A tryptophan on a helix, with a histidine on one side and a lysine on the other, was the landmark of this site. It belonged to a YCII-related domain-containing protein from Bacillales, and facing it was an 84-residue minibinder. Every structure and binding outcome here was predicted by computer, not measured.

The target sequence was: MKFVIHFTTGTAWKQGQPHWKQGLVPHREYVREALAKGILIAGGPFMDHTGGLIILEVDSIEEAQEFAENDPAVIDKKFEAAIYPWEPLEGIFN

The starting binder was: PSQEEIEEKVERFLVKLKKETDALVFSDSVYDMLEFLLERGQYGLILKVAREARKLSEEKVPGYVDDLEEIIKDVKQQAAEAAQ

Modelled complex:
């Protein structure tokens, strides 16, 4: 089952600083680990630097919520995460 | 880590980056290296990495070219200010 996680900046985000200076190494490692485990379908930052999006393949919304809650950027309050169950229609995701 | 160790890490990184075929691994590893170098005040190596990454991104991840260009401009300004 696919889930969209929409990341937006949280209370610990340093306003006026570019995204690459926010200390997101642990977050990027966490996302790459998800890719290596085969649960990350797609992901990347928005180029307007307002946040980002990842798409997970997991068995339940509870698993998607647990994934988001364990993201170092969410723990550190650099990002907030919103989770949406997602059914892609005709396209490259099905 | 010594200056020599940092420079060797960058050289090994750039070799791996040229071979990387996954867009997420490519882009994320670039930003990780830039943050590592920034924490160590390595403005020259940041420019080296960002310029090579911008060149490689033209084919591998075209949507990141403009972001890397902005990073290069920002770091040039920071390096100039630090030298004052």
């Amino acid at each position: 089952m696919k889930f969209v996680i929409h990341f937006t900046t949280g209370t610990a985000w340093k306003q006026g600083q570019p995204h690459w200076k926010q200390g997101l190494v642990p977050h990027r490692e966490y996302v790459r680990e998800a890719l290596a485990k085969g649960i990350l379908i797609a992901g990347g930052p928005f180029m307007d630097h307002t946040g980002g999006l990842i798409i997970l393949e997991v068995d339940s919304i509870e698993e998607a919520q647990e994934f988001a809650e364990n993201d170092p950027a969410v723990i550190d309050k650099k990002f907030e995460a919103a989770i949406y169950p997602w059914e892609p229609l005709e396209g490259i995701f099905n | 880590p010594s200056q020599e160790e940092i420079e060797e890490k960058v050289e090994r990184f750039l070799v791996k980056l040229k071979k990387e075929t996954d867009a997420l691994v490519f882009s994320d590893s670039v930003y990780d290296m830039l943050e590592f170098l920034l924490e160590r005040g390595q403005y020259g190596l940041i420019l080296k990495v960002a310029r090579e990454a911008r060149k490689l991104s033209e084919e591998k991840v075209p949507g990141y070219v403009d972001d890397l260009e902005e990073i290069i401009k920002d770091v040039k300004q920071q390096a100039a200010e630090a030298a004052q």

The binder's second helix lay along the target's W20, V25, R28 and R32, while its fourth reached H19, W20, K21 and the stretch from P45 to H49. Each trial made its swaps in the best binder so far, which we call the reference.

We began with E to Q at position 35, predicted to be a strongly affinity-reducing change. On the second helix, the binder's E35 had formed a salt bridge with the target's R28 and hydrogen bonds to the backbone of G23 and L24. Glutamine lacks the charge, which this version of the binder apparently needed, and no reliable complex emerged.

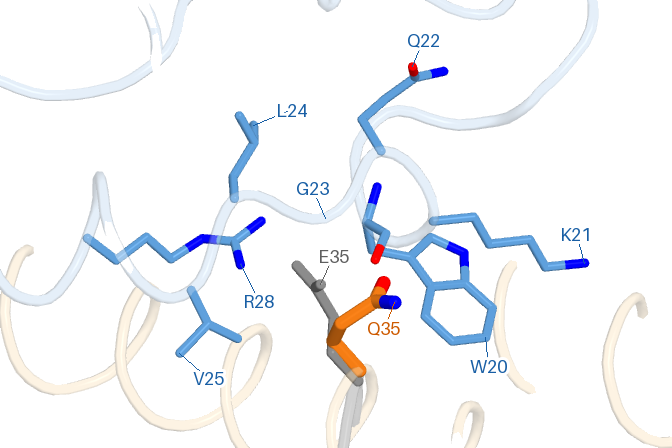
E to Q at position 35 is shown near the target's G23, L24 and R28, with the old side chain gray, the new one orange and target residues blue. Here and below, any dashes link polar atoms that lie close in one sampled model; only those that persist from model to model count as bonds in the text.

With D to Y at position 67, the variant was predicted to bind less strongly. From the fourth helix, the binder's D67 had hydrogen-bonded to the target's H19 and H49. Tyrosine bonded to the backbone of P45 and M47 instead, and the binder's Y64 lost touch with P45, suggesting a poor trade.

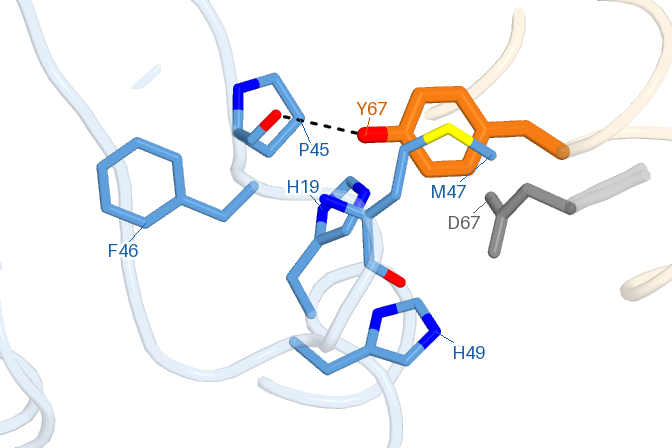
D to Y at position 67 is shown with the target's H19, P45, M47 and H49.

L to Y at position 38, with I to L at position 71, weakened predicted binding. Both still rested against the target's W20, but the binder's D28 lost its salt bridge to the target's R32. Neither swap could be singled out.

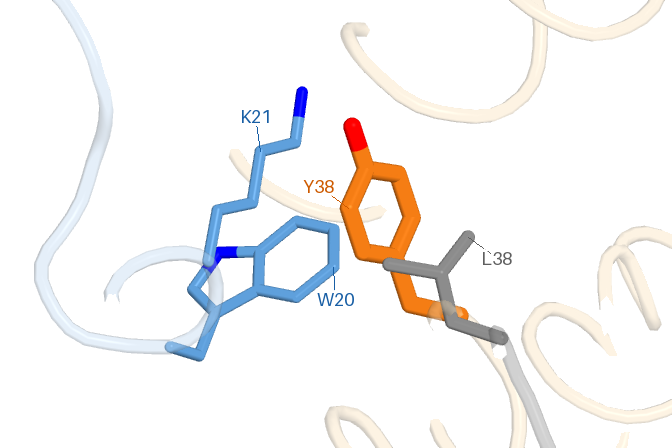
L to Y at position 38 is shown beside the target's W20 and K21.

Taken together, D to N at position 22 and Q to R at position 78 appeared binding-neutral in the prediction. The binder's loop residue 22 only grazed the target's L35. Its new R78 put a positive charge near the target's K21, with no evident net cost.

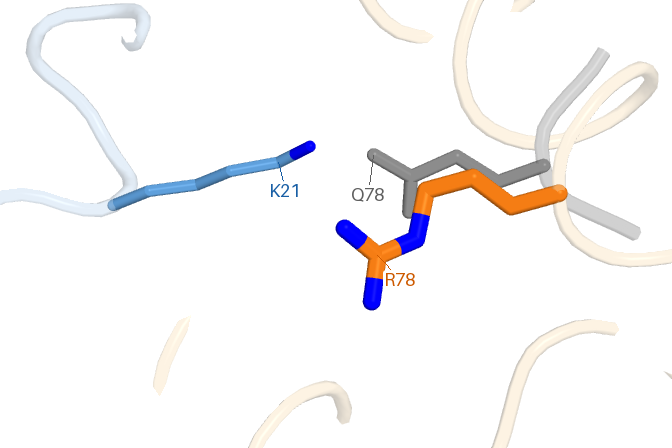
Q to R at position 78 is shown near the target's K21.

With Q to M at position 78, predicted association was favored over the reference. Methionine, like glutamine, hardly reached the target's K21, and the binder's D67 lost its hydrogen bond to H49, so the contacts did not explain the gain. This became the reference.

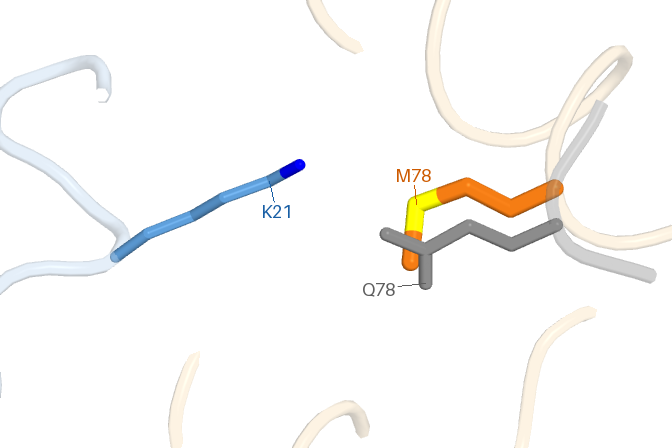
Q to M at position 78 is shown near the target's K21.

Y to W at position 31, with E to Q at position 35, was computed to reduce affinity sharply. The binder's Y31 had nestled against the target's H19, W20 and R28, but the variant found no dependable placement. Since Q35 alone had done similar damage, the tryptophan could not be judged.

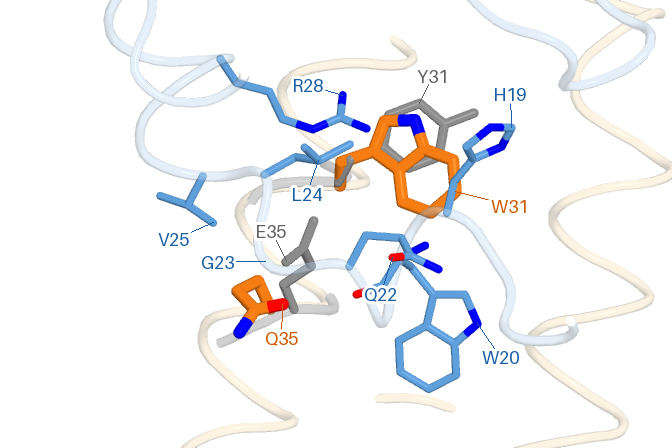
Y to W at position 31 and E to Q at position 35 are shown with the target's H19, W20, V25 and R28.

With D to T at position 32 and D to V at position 67, modelled binding was much weaker. The binder's D32 had paired with the target's R28 and R32, and its D67 with H19. Removing both carboxylates plausibly cost polar anchoring on both helices, and the docking became uncertain.

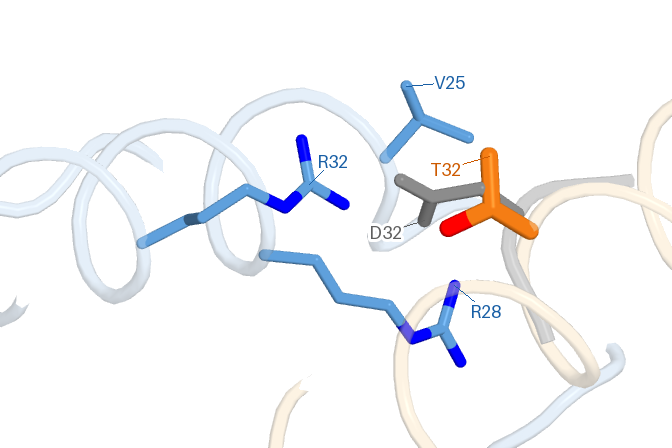
D to T at position 32 is shown with the target's V25, R28 and R32.

D to Y at position 28, with E to Q at position 35, improved predicted binding. The binder's Y28 gave up a salt bridge to the target's R32 but spread its ring across R28, V31, R32 and G44. Its Q35 still touched G23 and V25, without glutamate's polar bonds. Given the earlier trials with Q35, the wider aromatic packing probably compensated, though Y28 was never tried alone. Both swaps entered the reference.

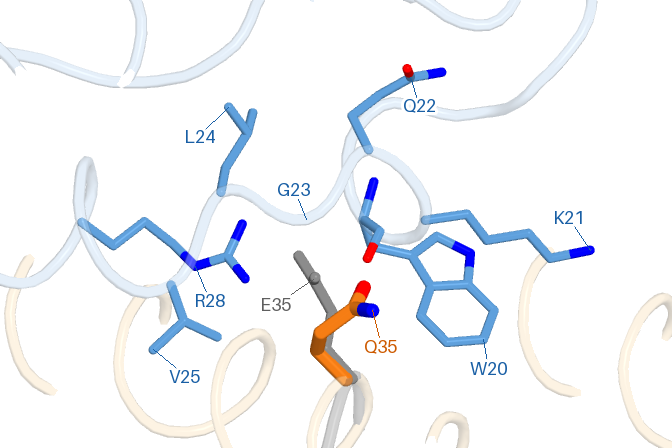
E to Q at position 35 is shown with the target's G23, V25 and R28.

As a pair, D to Y at position 32 and D to N at position 67 appeared strongly to disfavor predicted binding. No convincing complex formed. The acids facing the target's arginines and H19 had again gone together, so their separate shares stayed unknown.

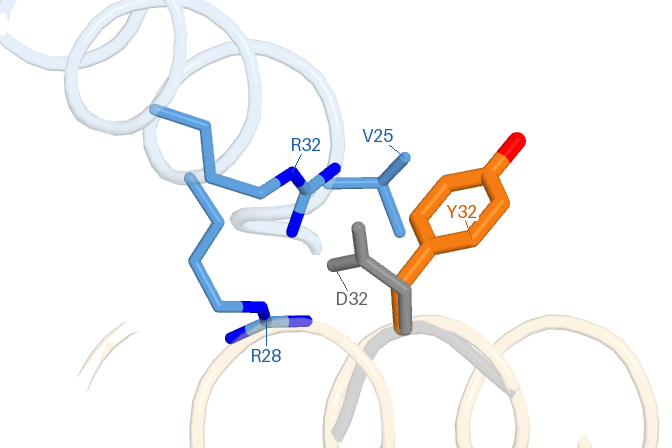
D to Y at position 32, laid onto the earlier design's pose, is shown with the target's V25, R28 and R32.

With D to N at position 22 and L to F at position 38, computed association was on par with the reference. Phenylalanine covered the target's W20 and K21 as leucine had. The binder's D67 regained its bond to H49 while some packing elsewhere lapsed, and the reference stayed.

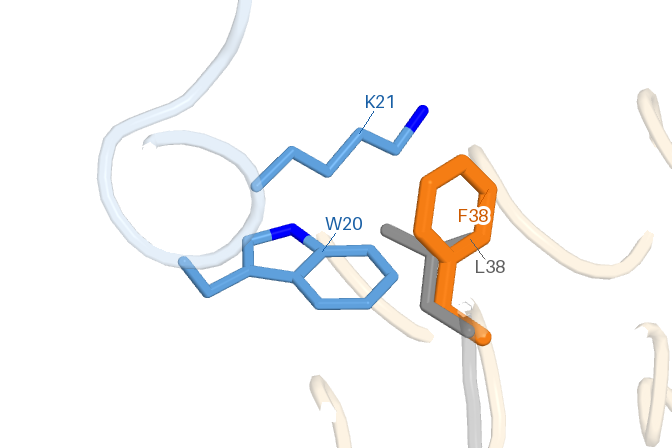
L to F at position 38 is shown beside the target's W20 and K21.

S to I at position 29 was predicted to lower affinity greatly. Either side chain merely brushed the target's R32, but the binder's L24 lost contact with the target's L35. The branched isoleucine may have disturbed how the second helix sat, though the contacts explained little.

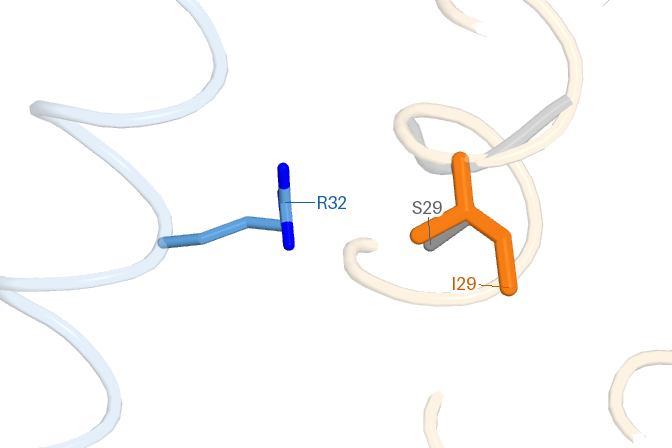
S to I at position 29 is shown near the target's R32.

With D to N at position 22 and M to E at position 78, the variant was expected to bind more strongly. The binder's E78 formed a salt bridge with the target's K21, while its D74 lost one. N22 stayed peripheral and had appeared in neutral pairs, so glutamate was the likelier contributor, though unproven. Both were carried into the reference.

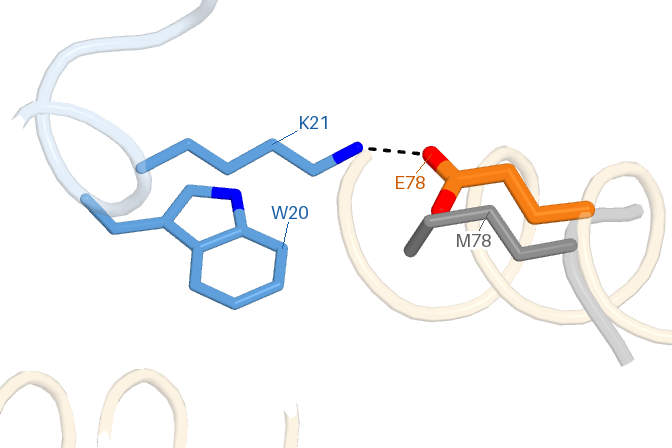
M to E at position 78 is shown with the target's W20 and K21.

Y to L at position 64 weakened modelled binding. The binder's Y64 had lain against the target's P45 and M47, whereas leucine held no lasting contact, probably for lack of reach.

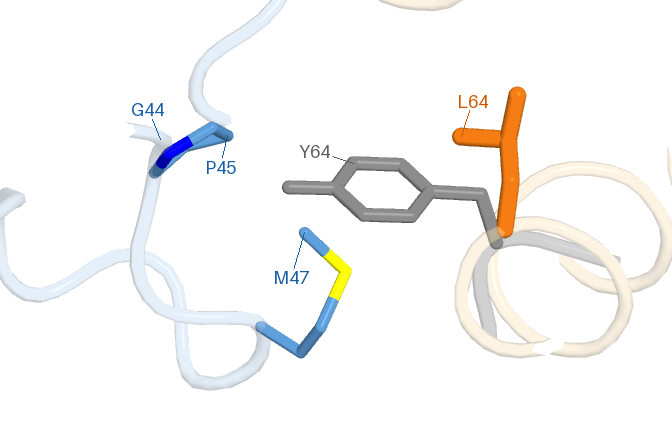
Y to L at position 64 is shown with the target's G44, P45 and M47.

On its own, L to W at position 34 appeared heavily to disfavor computed binding. The tryptophan kept contact with the target's W20 and added K21, and new hydrogen bonds formed elsewhere. But the binder's L38 lost both those partners and its Y28 left G44, suggesting that the bulk displaced well-fitted neighbors.

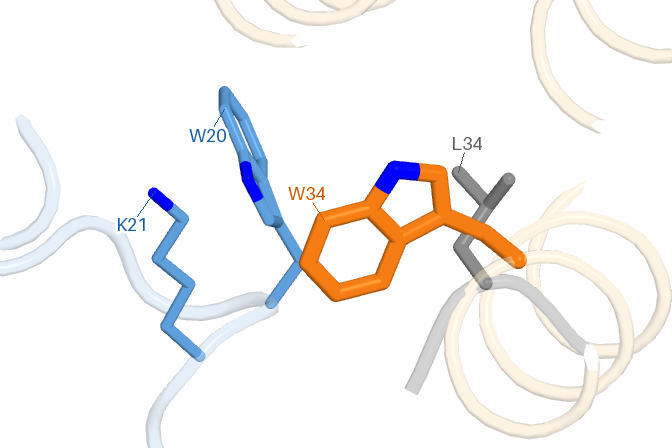
L to W at position 34 is shown beside the target's W20 and K21.

With N to I at position 22 and Y to T at position 31, predicted association was strongly disfavored relative to the reference. The binder's T31 no longer reached the target's H19, its Y64 came away from P45 and M47, and its Y28 from G44. As I22 remained peripheral, the missing ring was the likelier cause, though not isolated.

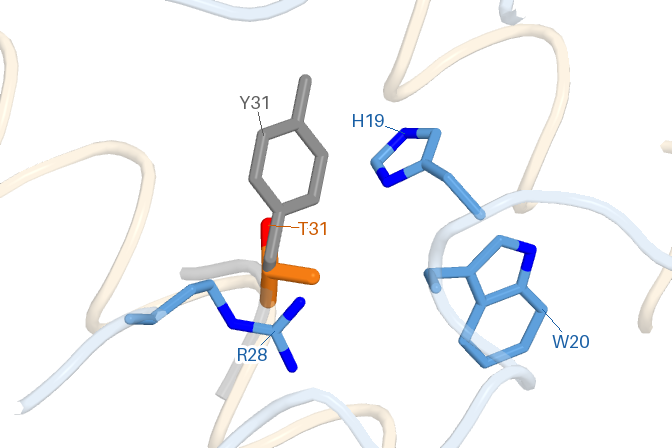
Y to T at position 31 is shown with the target's H19, W20 and R28.

Y to L at position 28, with D to Q at position 32, was modelled as a severe loss of affinity. The binder gave up both the ring and the acid that had met the target's R28 and R32, and no trustworthy pose remained. Either loss could have been responsible.

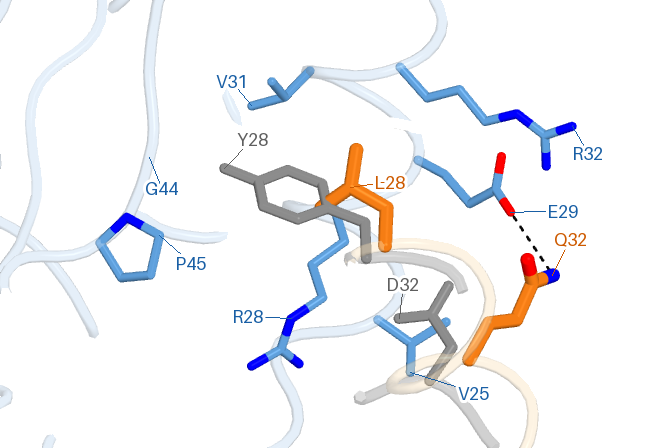
Y to L at position 28 and D to Q at position 32 are shown with the target's R28, V31, R32 and G44.

With L to E at position 24, the variant was predicted to bind far less strongly. The binder's L24 had sat against the target's V31, R32, L35 and G43. Despite the arginine, that largely nonpolar patch probably suited a charge poorly, and the complex could not be placed reliably.

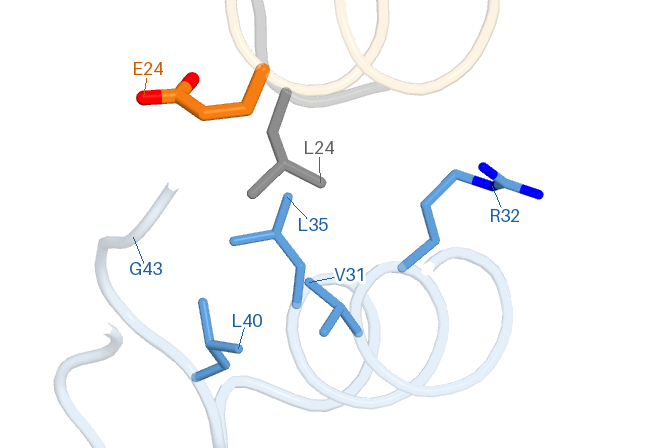
L to E at position 24 is shown with the target's V31, R32, L35 and G43.

The best design overall carried N22, Y28, Q35 and E78, and was predicted to bind far better than the start.

Its sequence was: PSQEEIEEKVERFLVKLKKETNALVFSYSVYDMLQFLLERGQYGLILKVAREARKLSEEKVPGYVDDLEEIIKDVKQEAAEAAQ

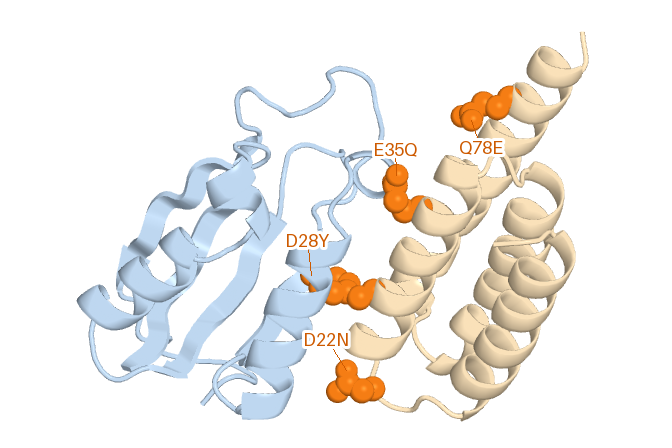
The whole final complex is shown with the target pale blue, the binder pale orange and side chains that differ from the start as orange spheres.

So what did this target want? Around its W20, the predictions favored the binder's aromatic Y31 and moderately sized nonpolar residues at 34, 38, 71 and 75, with phenylalanine apparently tolerated at 38. They favored leucine at binder position 24 and tyrosine at 28 over the target's V31 and R32, and tyrosine at 64 over its P45 and M47. Acids suited binder position 32, facing the target's arginines, position 67, facing its H19, and probably 78, facing its K21, though that evidence came largely from paired swaps.

The predictions argued against a charge at binder position 24, isoleucine at 29, tryptophan at 34, tyrosine at 67, and shrinking the rings at 64 or, less certainly, 31. Removing the acid at 35 was tolerated only with tyrosine at 28.